The surface this binder covers is a stretch of helices on a bacterial group 1 truncated hemoglobin. It has a nonpolar patch of alanine, phenylalanine and methionine, bordered by acidic and basic side chains. Every structure and every change in binding described here comes from computer modelling, and none is measured.

The target sequence is: MAEQTLYERLGGTYGIGGAVDVLVDRLFANVSVNANEGVHAHHGDPANAPGYKFLVTAWTIEATGGPKCYPGQDMTKAHDQLAITSDQFDAVAFEIAATLNFLGVPGPEHREFMEIIESYRSQVVQA

The starting binder, a nanobody, is: QVQLQESGGGLVQPGGSLRLSCAASGTVFKYTDMGWYRQAPGKERELVASITMRGDTDYAESVEGRFTISRDNVKNTLYLQMNSLKPEDTAMYYCRDEYDKSWGQGTQVTVSS

Structure prediction before any mutation:
């Protein structure tokens, strides 16, 4: 029997796009996330929001087993100039987890997605 | 699936203290909210204390000031420190993973003069 990917269980492209729309707005408003100067510089211009939503949506589609569609830099290169600490990574991960709960994502899908997020810690954290 | 195992219950005199533990597995513990609940015979299960993944706590009025919830994300363990115990605290105590909605098996706390 075919097993559904996490991508499919999250509602595919449209479900993920809707979730990311909410997430990015919450990330842009999150004081702890914006404490990093490089992150704040990107979030300080609301014109960047559509691009960020696109990139995060594409990344999430691919990371969850959907089509290969992410056109951005790998996570190491995308973050190598930001000096992200483990605490700063945690701030983003907590907002992701809280957003998934806010949207009513069931426990198994919530858990699986957060495992994916945690697996990228070493690629993102430099300090 | 999420598995939760409570321990630390027992018999104690009024005014005494106990510390409950809840060991979690099958979850990314640091990314979930947790709660302690209790159920006395013939009563509905009630929330006693909760703690978010960020560490924010909340308590039932009947236990505030006497009970302290905490978590150790390295050991994947939830705690409840219960001080100044009263007979009305007698109940089966359960931990709960609030996102997965999983329960432990419970641990009995009995406060008897």
């Amino acid at each position: 029997m075919a097993e559904q990917t996490l991508y499919e269980r999250l509602g595919g492209t449209y479900g993920i796009g809707g979730a990311v729309d909410v997430l990015v707005d919450r990330l842009f408003a999150n004081v702890s996330v914006n404490a990093n100067e490089g992150v704040h510089a990107h979030h300080g211009d609301p014109a960047n929001a559509p691009g960020y939503k696109f990139l995060v949506t594409a990344w999430t589609i691919e990371a969850t087993g959907g089509p290969k569609c992410y056109p951005g830099q790998d996570m190491t290169k995308a973050h190598d100039q930001l000096a992200i600490t483990s605490d700063q990574f945690d701030a983003v991960a907590f907002e992701i987890a809280a957003t998934l709960n806010f949207l009513g994502v069931p426990g198994p899908e919530h858990r699986e997605f957060m495992e994916i997020i945690e697996s990228y810690r070493s690629q993102v954290v430099q300090a | 699936q999420v598995q939760l195992q409570e321990s630390g219950g027992g018999l104690v005199q009024p005014g005494g203290s106990l510390r409950l533990s809840c060991a979690a597995s099958g979850t990314v513990f640091k990314y979930t909210d947790m709660g302690w609940y209790r159920q006395a015979p013939g009563k509905e299960r009630e929330l006693v204390a909760s703690i978010t993944m960020r560490g924010d706590t909340d308590y039932a009025e009947s236990v505030e000031g006497r009970f302290t919830i905490s978590r150790d994300n390295v050991k994947n363990t939830l705690y409840l420190q219960m001080n100044s115990l009263k007979p009305e605290d007698t109940a089966m105590y359960y931990c709960r993973d609030e996102y997965d909605k999983s329960w432990g098996q419970g641990t009995q706390v009995t406060v008897s003069s």

Residues are numbered sequentially along each chain, without an antibody numbering scheme. The binder's loops supply the main contacts: V28, K30 and Y31 in CDR1, M53 and R54 in CDR2, and Y99 and D100 in CDR3. Each round is compared with the baseline, the best design so far, which at first is the starting binder.

What does R to L at position 54 do? Predicted affinity falls, and the baseline stays. In CDR2, R54 lies against the target's F94 and forms a salt bridge with its E95. Leucine keeps the F94 contact but has no charge to offer E95. The binder's K30 gains a salt bridge to the target's D90, which apparently does not make up for the loss.

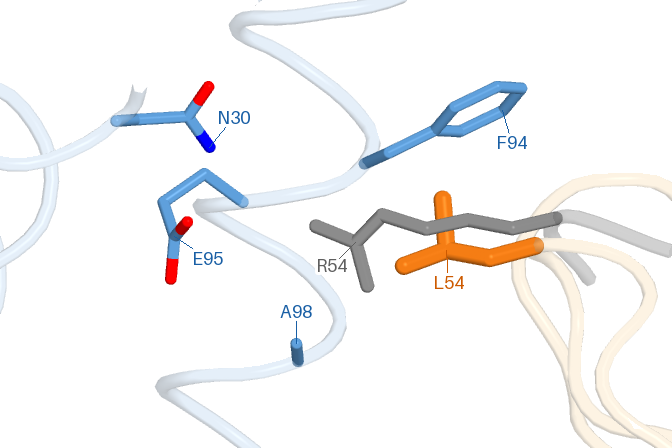
R to L at binder position 54 near target F94 and E95, with the old side chain gray, the new one orange and target residues blue. Only one of the repeated predictions is pictured each time, with dashes for its possible hydrogen bonds; the description keeps to bonds found in a majority of the models.

How does Y to Q at position 31 fare? It comes out far behind in the prediction and is dropped. The ring of Y31 rests on the target's A93, F94, M114 and E118, and the residue also hydrogen bonds to E118. With glutamine, the model cannot place the binder reliably. Glutamine can make hydrogen bonds, but it probably lacks the broad, flat face that suits this patch.

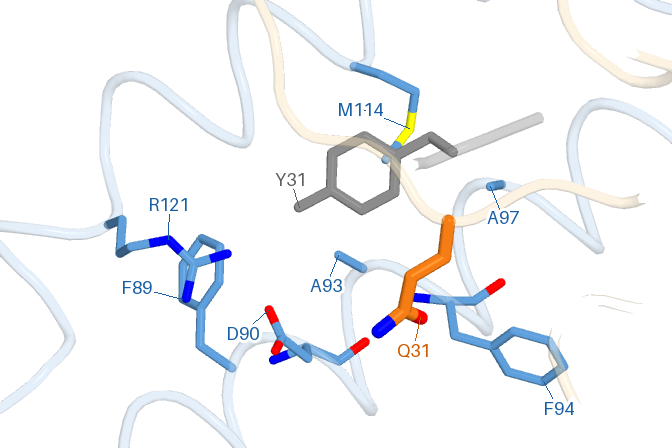
Y to Q at binder position 31, with target A93, F94 and M114.

What happens with T to I at position 27, Y to W at position 31 and Y to G at position 99 together? The combination is computed to be strongly unfavorable and is not kept. In the baseline, T27 only grazes the target's R111, Y31 covers the nonpolar patch, and Y99 leans on the target's N101 and H110. The variant has no dependable binding pose, and this round alone cannot divide the blame.

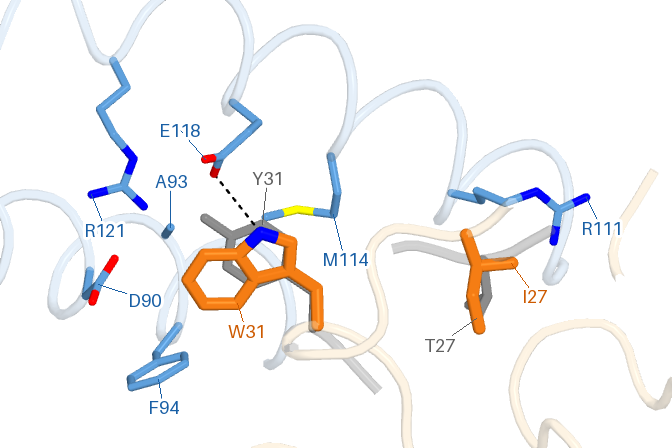
Y to W at binder position 31 and T to I at position 27, with target F94, R111, M114 and E118.

And Y to W at position 31 by itself? The binder is predicted to bind much more weakly, so tyrosine stays. Again no trustworthy pose emerges, which shows that this mutation is enough to cause a large setback. Tryptophan is aromatic, but its larger ring may fit poorly between the target's F94 and M114, and it has no hydroxyl to offer E118.

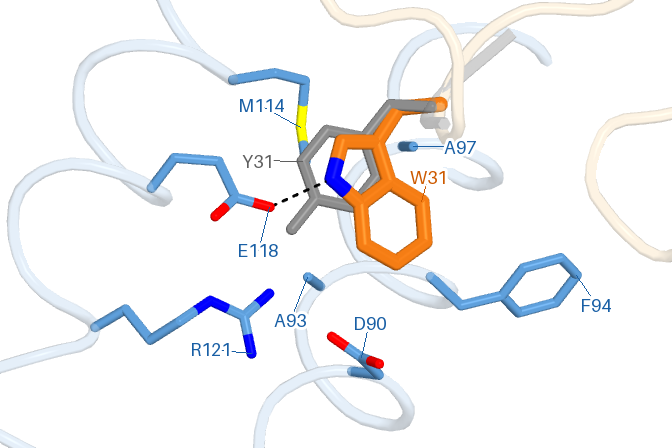
Y to W at binder position 31, with target F94, M114 and E118.

What is the effect of D to F at position 100? It is expected to reduce affinity sharply and is set aside. D100, in CDR3, forms a salt bridge with the target's R111. Phenylalanine replaces that small acid with a bulky neutral ring, and the binder's placement becomes uncertain. The lost charge pair is a likely cause, though the added bulk may matter too.

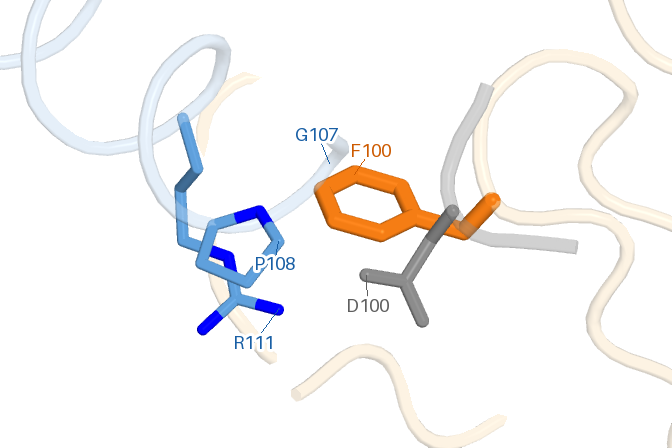
D to F at binder position 100, with target G107, P108 and R111.

Where do K to R at position 30, M to F at position 53 and R to L at position 54 lead? Predicted affinity falls steeply, leaving the baseline as it is. K30 pairs with the target's E118, M53 lies across its F94, A97 and A98, and R54 pairs with its E95. The variant yields no reliable pose. Leucine at 54 is already unfavorable alone, and a rigid ring at 53 might fit less well than flexible methionine, but the shares cannot be separated here.

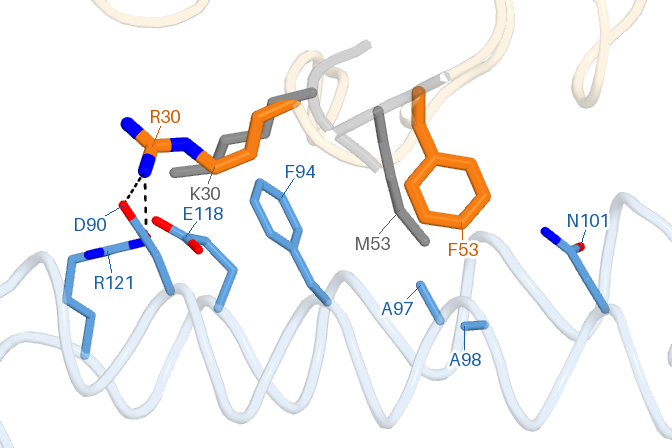
M to F at binder position 53 and K to R at position 30, with target F94, A97, A98 and E118.

How about Y to L at position 31? It comes out behind in the prediction and is not adopted. The drop is smaller than with glutamine or tryptophan, although this pose is also uncertain. Leucine suits the target's A93, F94 and M114 chemically, but it is shorter than tyrosine and cannot hydrogen bond to E118. Nonpolar character alone seems insufficient.

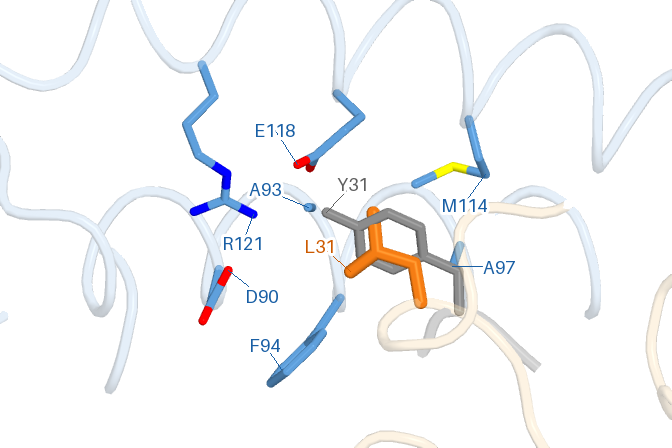
Y to L at binder position 31, with target A93, F94, M114 and E118.

What does K to R at position 30 do on its own? Predicted affinity rises, and this design becomes the baseline. Lysine forms a salt bridge with the target's E118, whereas arginine forms one with D90. Both sit near the target's R121, a like charge. Arginine's broad charged tip may pair more comfortably with D90, though an exchange of partners does not by itself explain the gain.

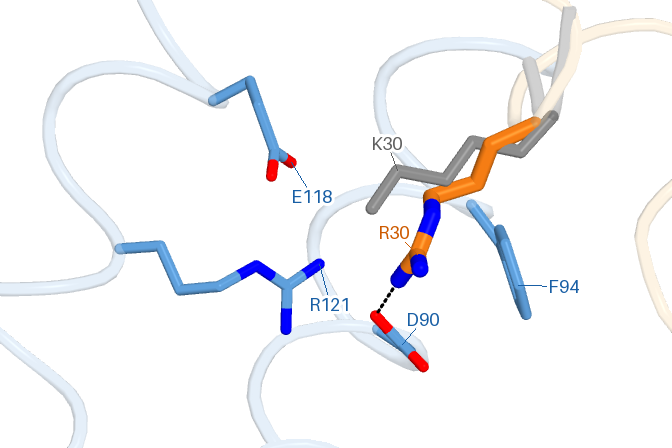
K to R at binder position 30, with target D90, E118 and R121.

What follows from T to D at position 32? The mutation is computed to be highly unfavorable and is discarded. T32 has no consistent contact with the target, yet aspartate leaves the model unable to settle on a pose. The contacts do not explain this. A charge next to Y31 might disturb the shape of CDR1.

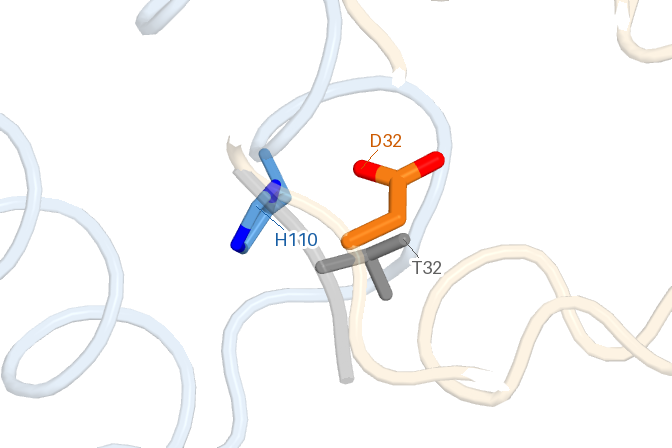
T to D at binder position 32, with target H110.

How does T to R at position 27 turn out? It is expected to enhance affinity, and it joins R30 in the baseline. Threonine hardly reaches the target's R111, while the longer arginine lies against it. Although both are positive, arginines can stack through their flat ends, and the target's acidic E115 is nearby. The extra contact plausibly accounts for the gain.

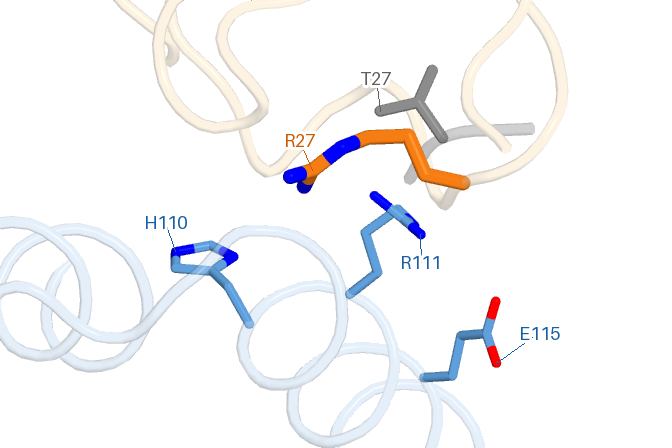
T to R at binder position 27, with target H110, R111 and E115.

What does T to D at position 32 do now that R27 is present? The design again comes out far behind in the prediction, and threonine stays. As before, T32 makes no lasting target contact and the aspartate variant has no reliable pose. The repeat suggests that a residue can matter without touching the target, perhaps by supporting its loop.

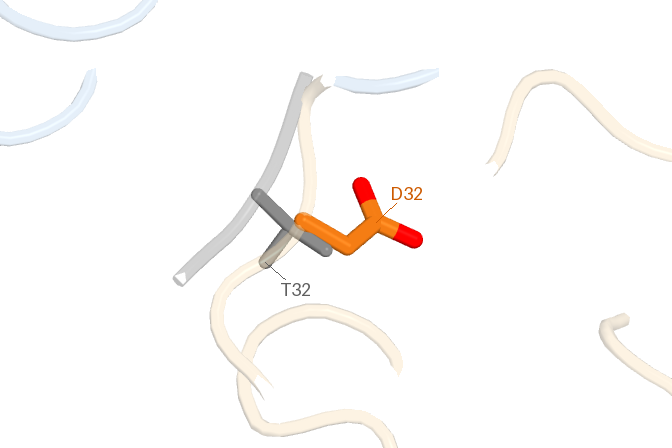
T to D at binder position 32, with no target residue close enough to be drawn.

What comes of G to N at position 26, R to K at position 30 and Y to N at position 99? The binder is predicted to bind more tightly, and all three mutations enter the baseline. G26 only brushes the target's R111 and E115, whereas N26 rests against R111. The restored K30 bridges to both D90 and E118, where R30 pairs only with D90, and it remains near R121. N99 trades tyrosine's packing on the target's A97, N101 and H110 for a hydrogen bond to N101.

Other contacts shift too. The binder's V28 gains packing on the target's R111 and M114, and Y31 gains A97 while losing a hydrogen bond to R121. The binder's R27 no longer lies against R111, nor its R54 against F94. The loops appear to settle differently, and no single mutation can take the credit.

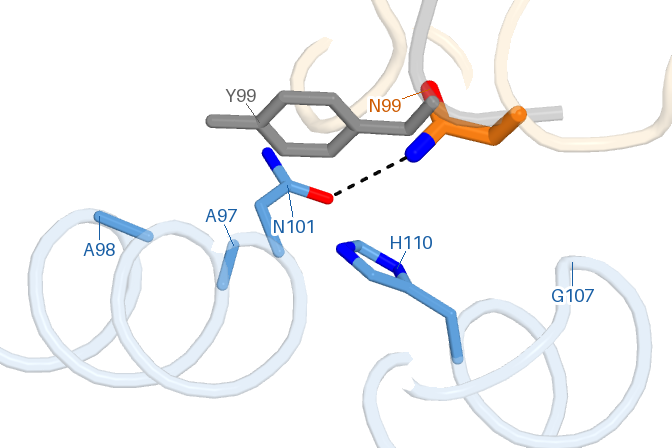
Y to N at binder position 99, with target A97, N101 and H110.

What about N to W at position 26? Predicted affinity falls a long way, so asparagine stays. Tryptophan lies against the target's R111 as asparagine does, and the binder's D97 even gains a salt bridge to R111. These contacts do not explain the loss, though the large ring may be awkward for the loop to accommodate.

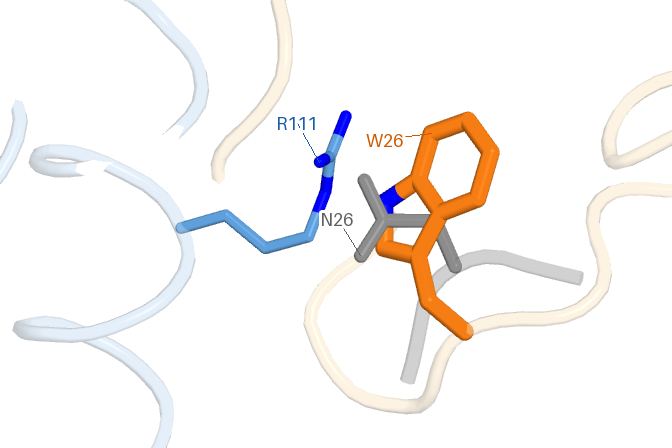
N to W at binder position 26, with target R111.

How do V to Y at position 28, R to V at position 54 and D to R at position 100 fare together? They are expected to reduce affinity greatly, and none is kept. In the baseline, V28 tucks against the target's R111, M114 and E115, R54 pairs with E95, and D100 pairs with R111. The variant cannot be placed with confidence. Tyrosine may crowd its site, valine cannot form a salt bridge, and arginine at 100 would face a like charge, so any of them could contribute.

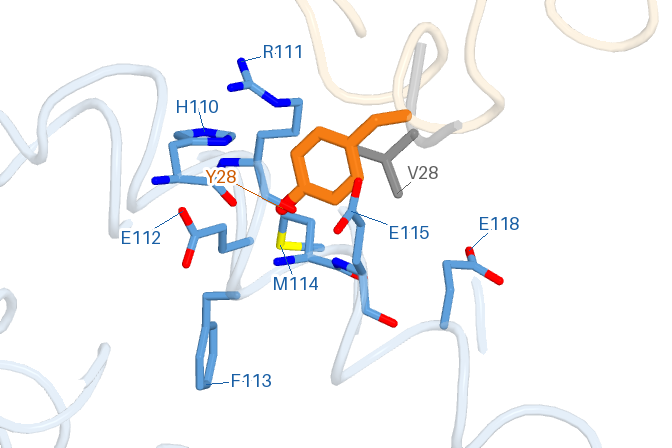
V to Y at binder position 28, laid onto the earlier design's pose, with target R111, M114 and E115.

What does Y to H at position 31 do? It is computed to be very unfavorable, and the baseline holds. Y31 now covers the target's A93, F94, A97, M114 and E118 and hydrogen bonds to E118. Histidine gives no dependable pose. Its smaller, more polar ring probably cannot both cover the patch and reach the acid.

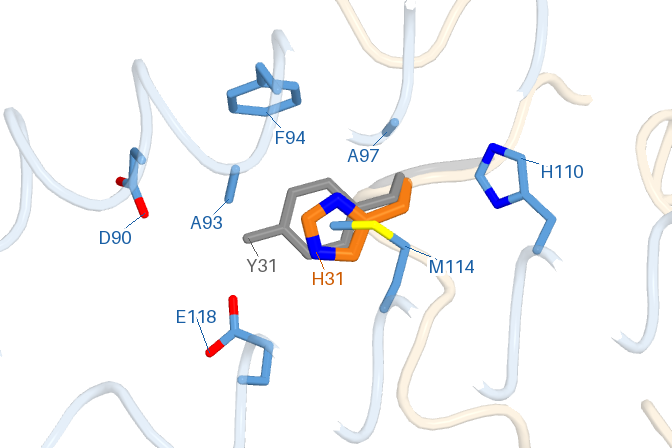
Y to H at binder position 31, laid onto the earlier design's pose, with target A93, F94, M114 and E118.

What results from R to F at position 27, Y to F at position 31 and M to R at position 53? This design is predicted to bind far more weakly and is not carried forward. In the current baseline, R27 forms a salt bridge with the target's E115, Y31 hydrogen bonds to E118, and M53 covers F94, A97 and A98. The mutations remove the charge at 27 and the hydroxyl at 31, and put a charge at 53, where the target is nonpolar. No reliable pose results, and the cost of losing the hydroxyl alone remains unknown.

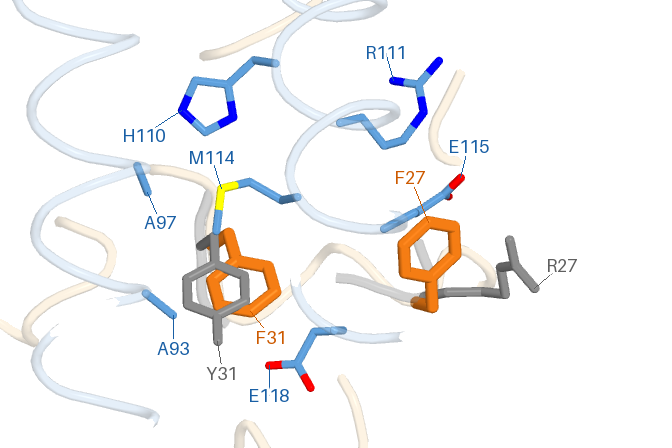
Y to F at binder position 31 and R to F at position 27, laid onto the earlier design's pose, with target M114, E115 and E118.

The best design overall carries G to N at position 26, T to R at position 27 and Y to N at position 99, with position 30 back at lysine. It comes out far ahead of the start in the prediction, and its modelled interface is moderately confident.

Its sequence is: QVQLQESGGGLVQPGGSLRLSCAASNRVFKYTDMGWYRQAPGKERELVASITMRGDTDYAESVEGRFTISRDNVKNTLYLQMNSLKPEDTAMYYCRDENDKSWGQGTQVTVSS

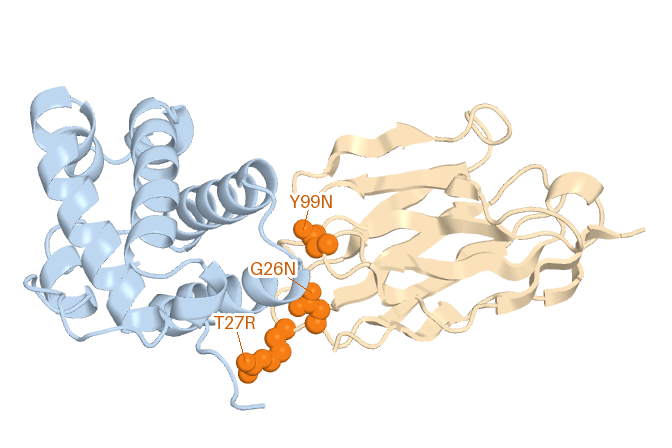
The whole final complex, with the target pale blue, the binder pale orange and the side chains that differ from the start as orange spheres.

Against this target, the predictions favor tyrosine at binder position 31, covering the nonpolar patch and hydrogen bonding to E118. Glutamine, tryptophan, leucine and histidine all do worse there. Compact V28 and flexible M53 supply nonpolar packing on either side, although their replacements appear only in combinations.

Around that center, the predictions favor complementary charges: binder R27 for target E115, lysine or arginine at 30 for the acids D90 and E118, R54 for E95, and D100 for R111. Asparagine suits position 26 beside the target's R111 and position 99 beside its N101, with the caveat that both arrive in the same combination. The changes to avoid are tryptophan at 26, aspartate at 32, and nonpolar replacements that remove the salt bridges at 54 or 100.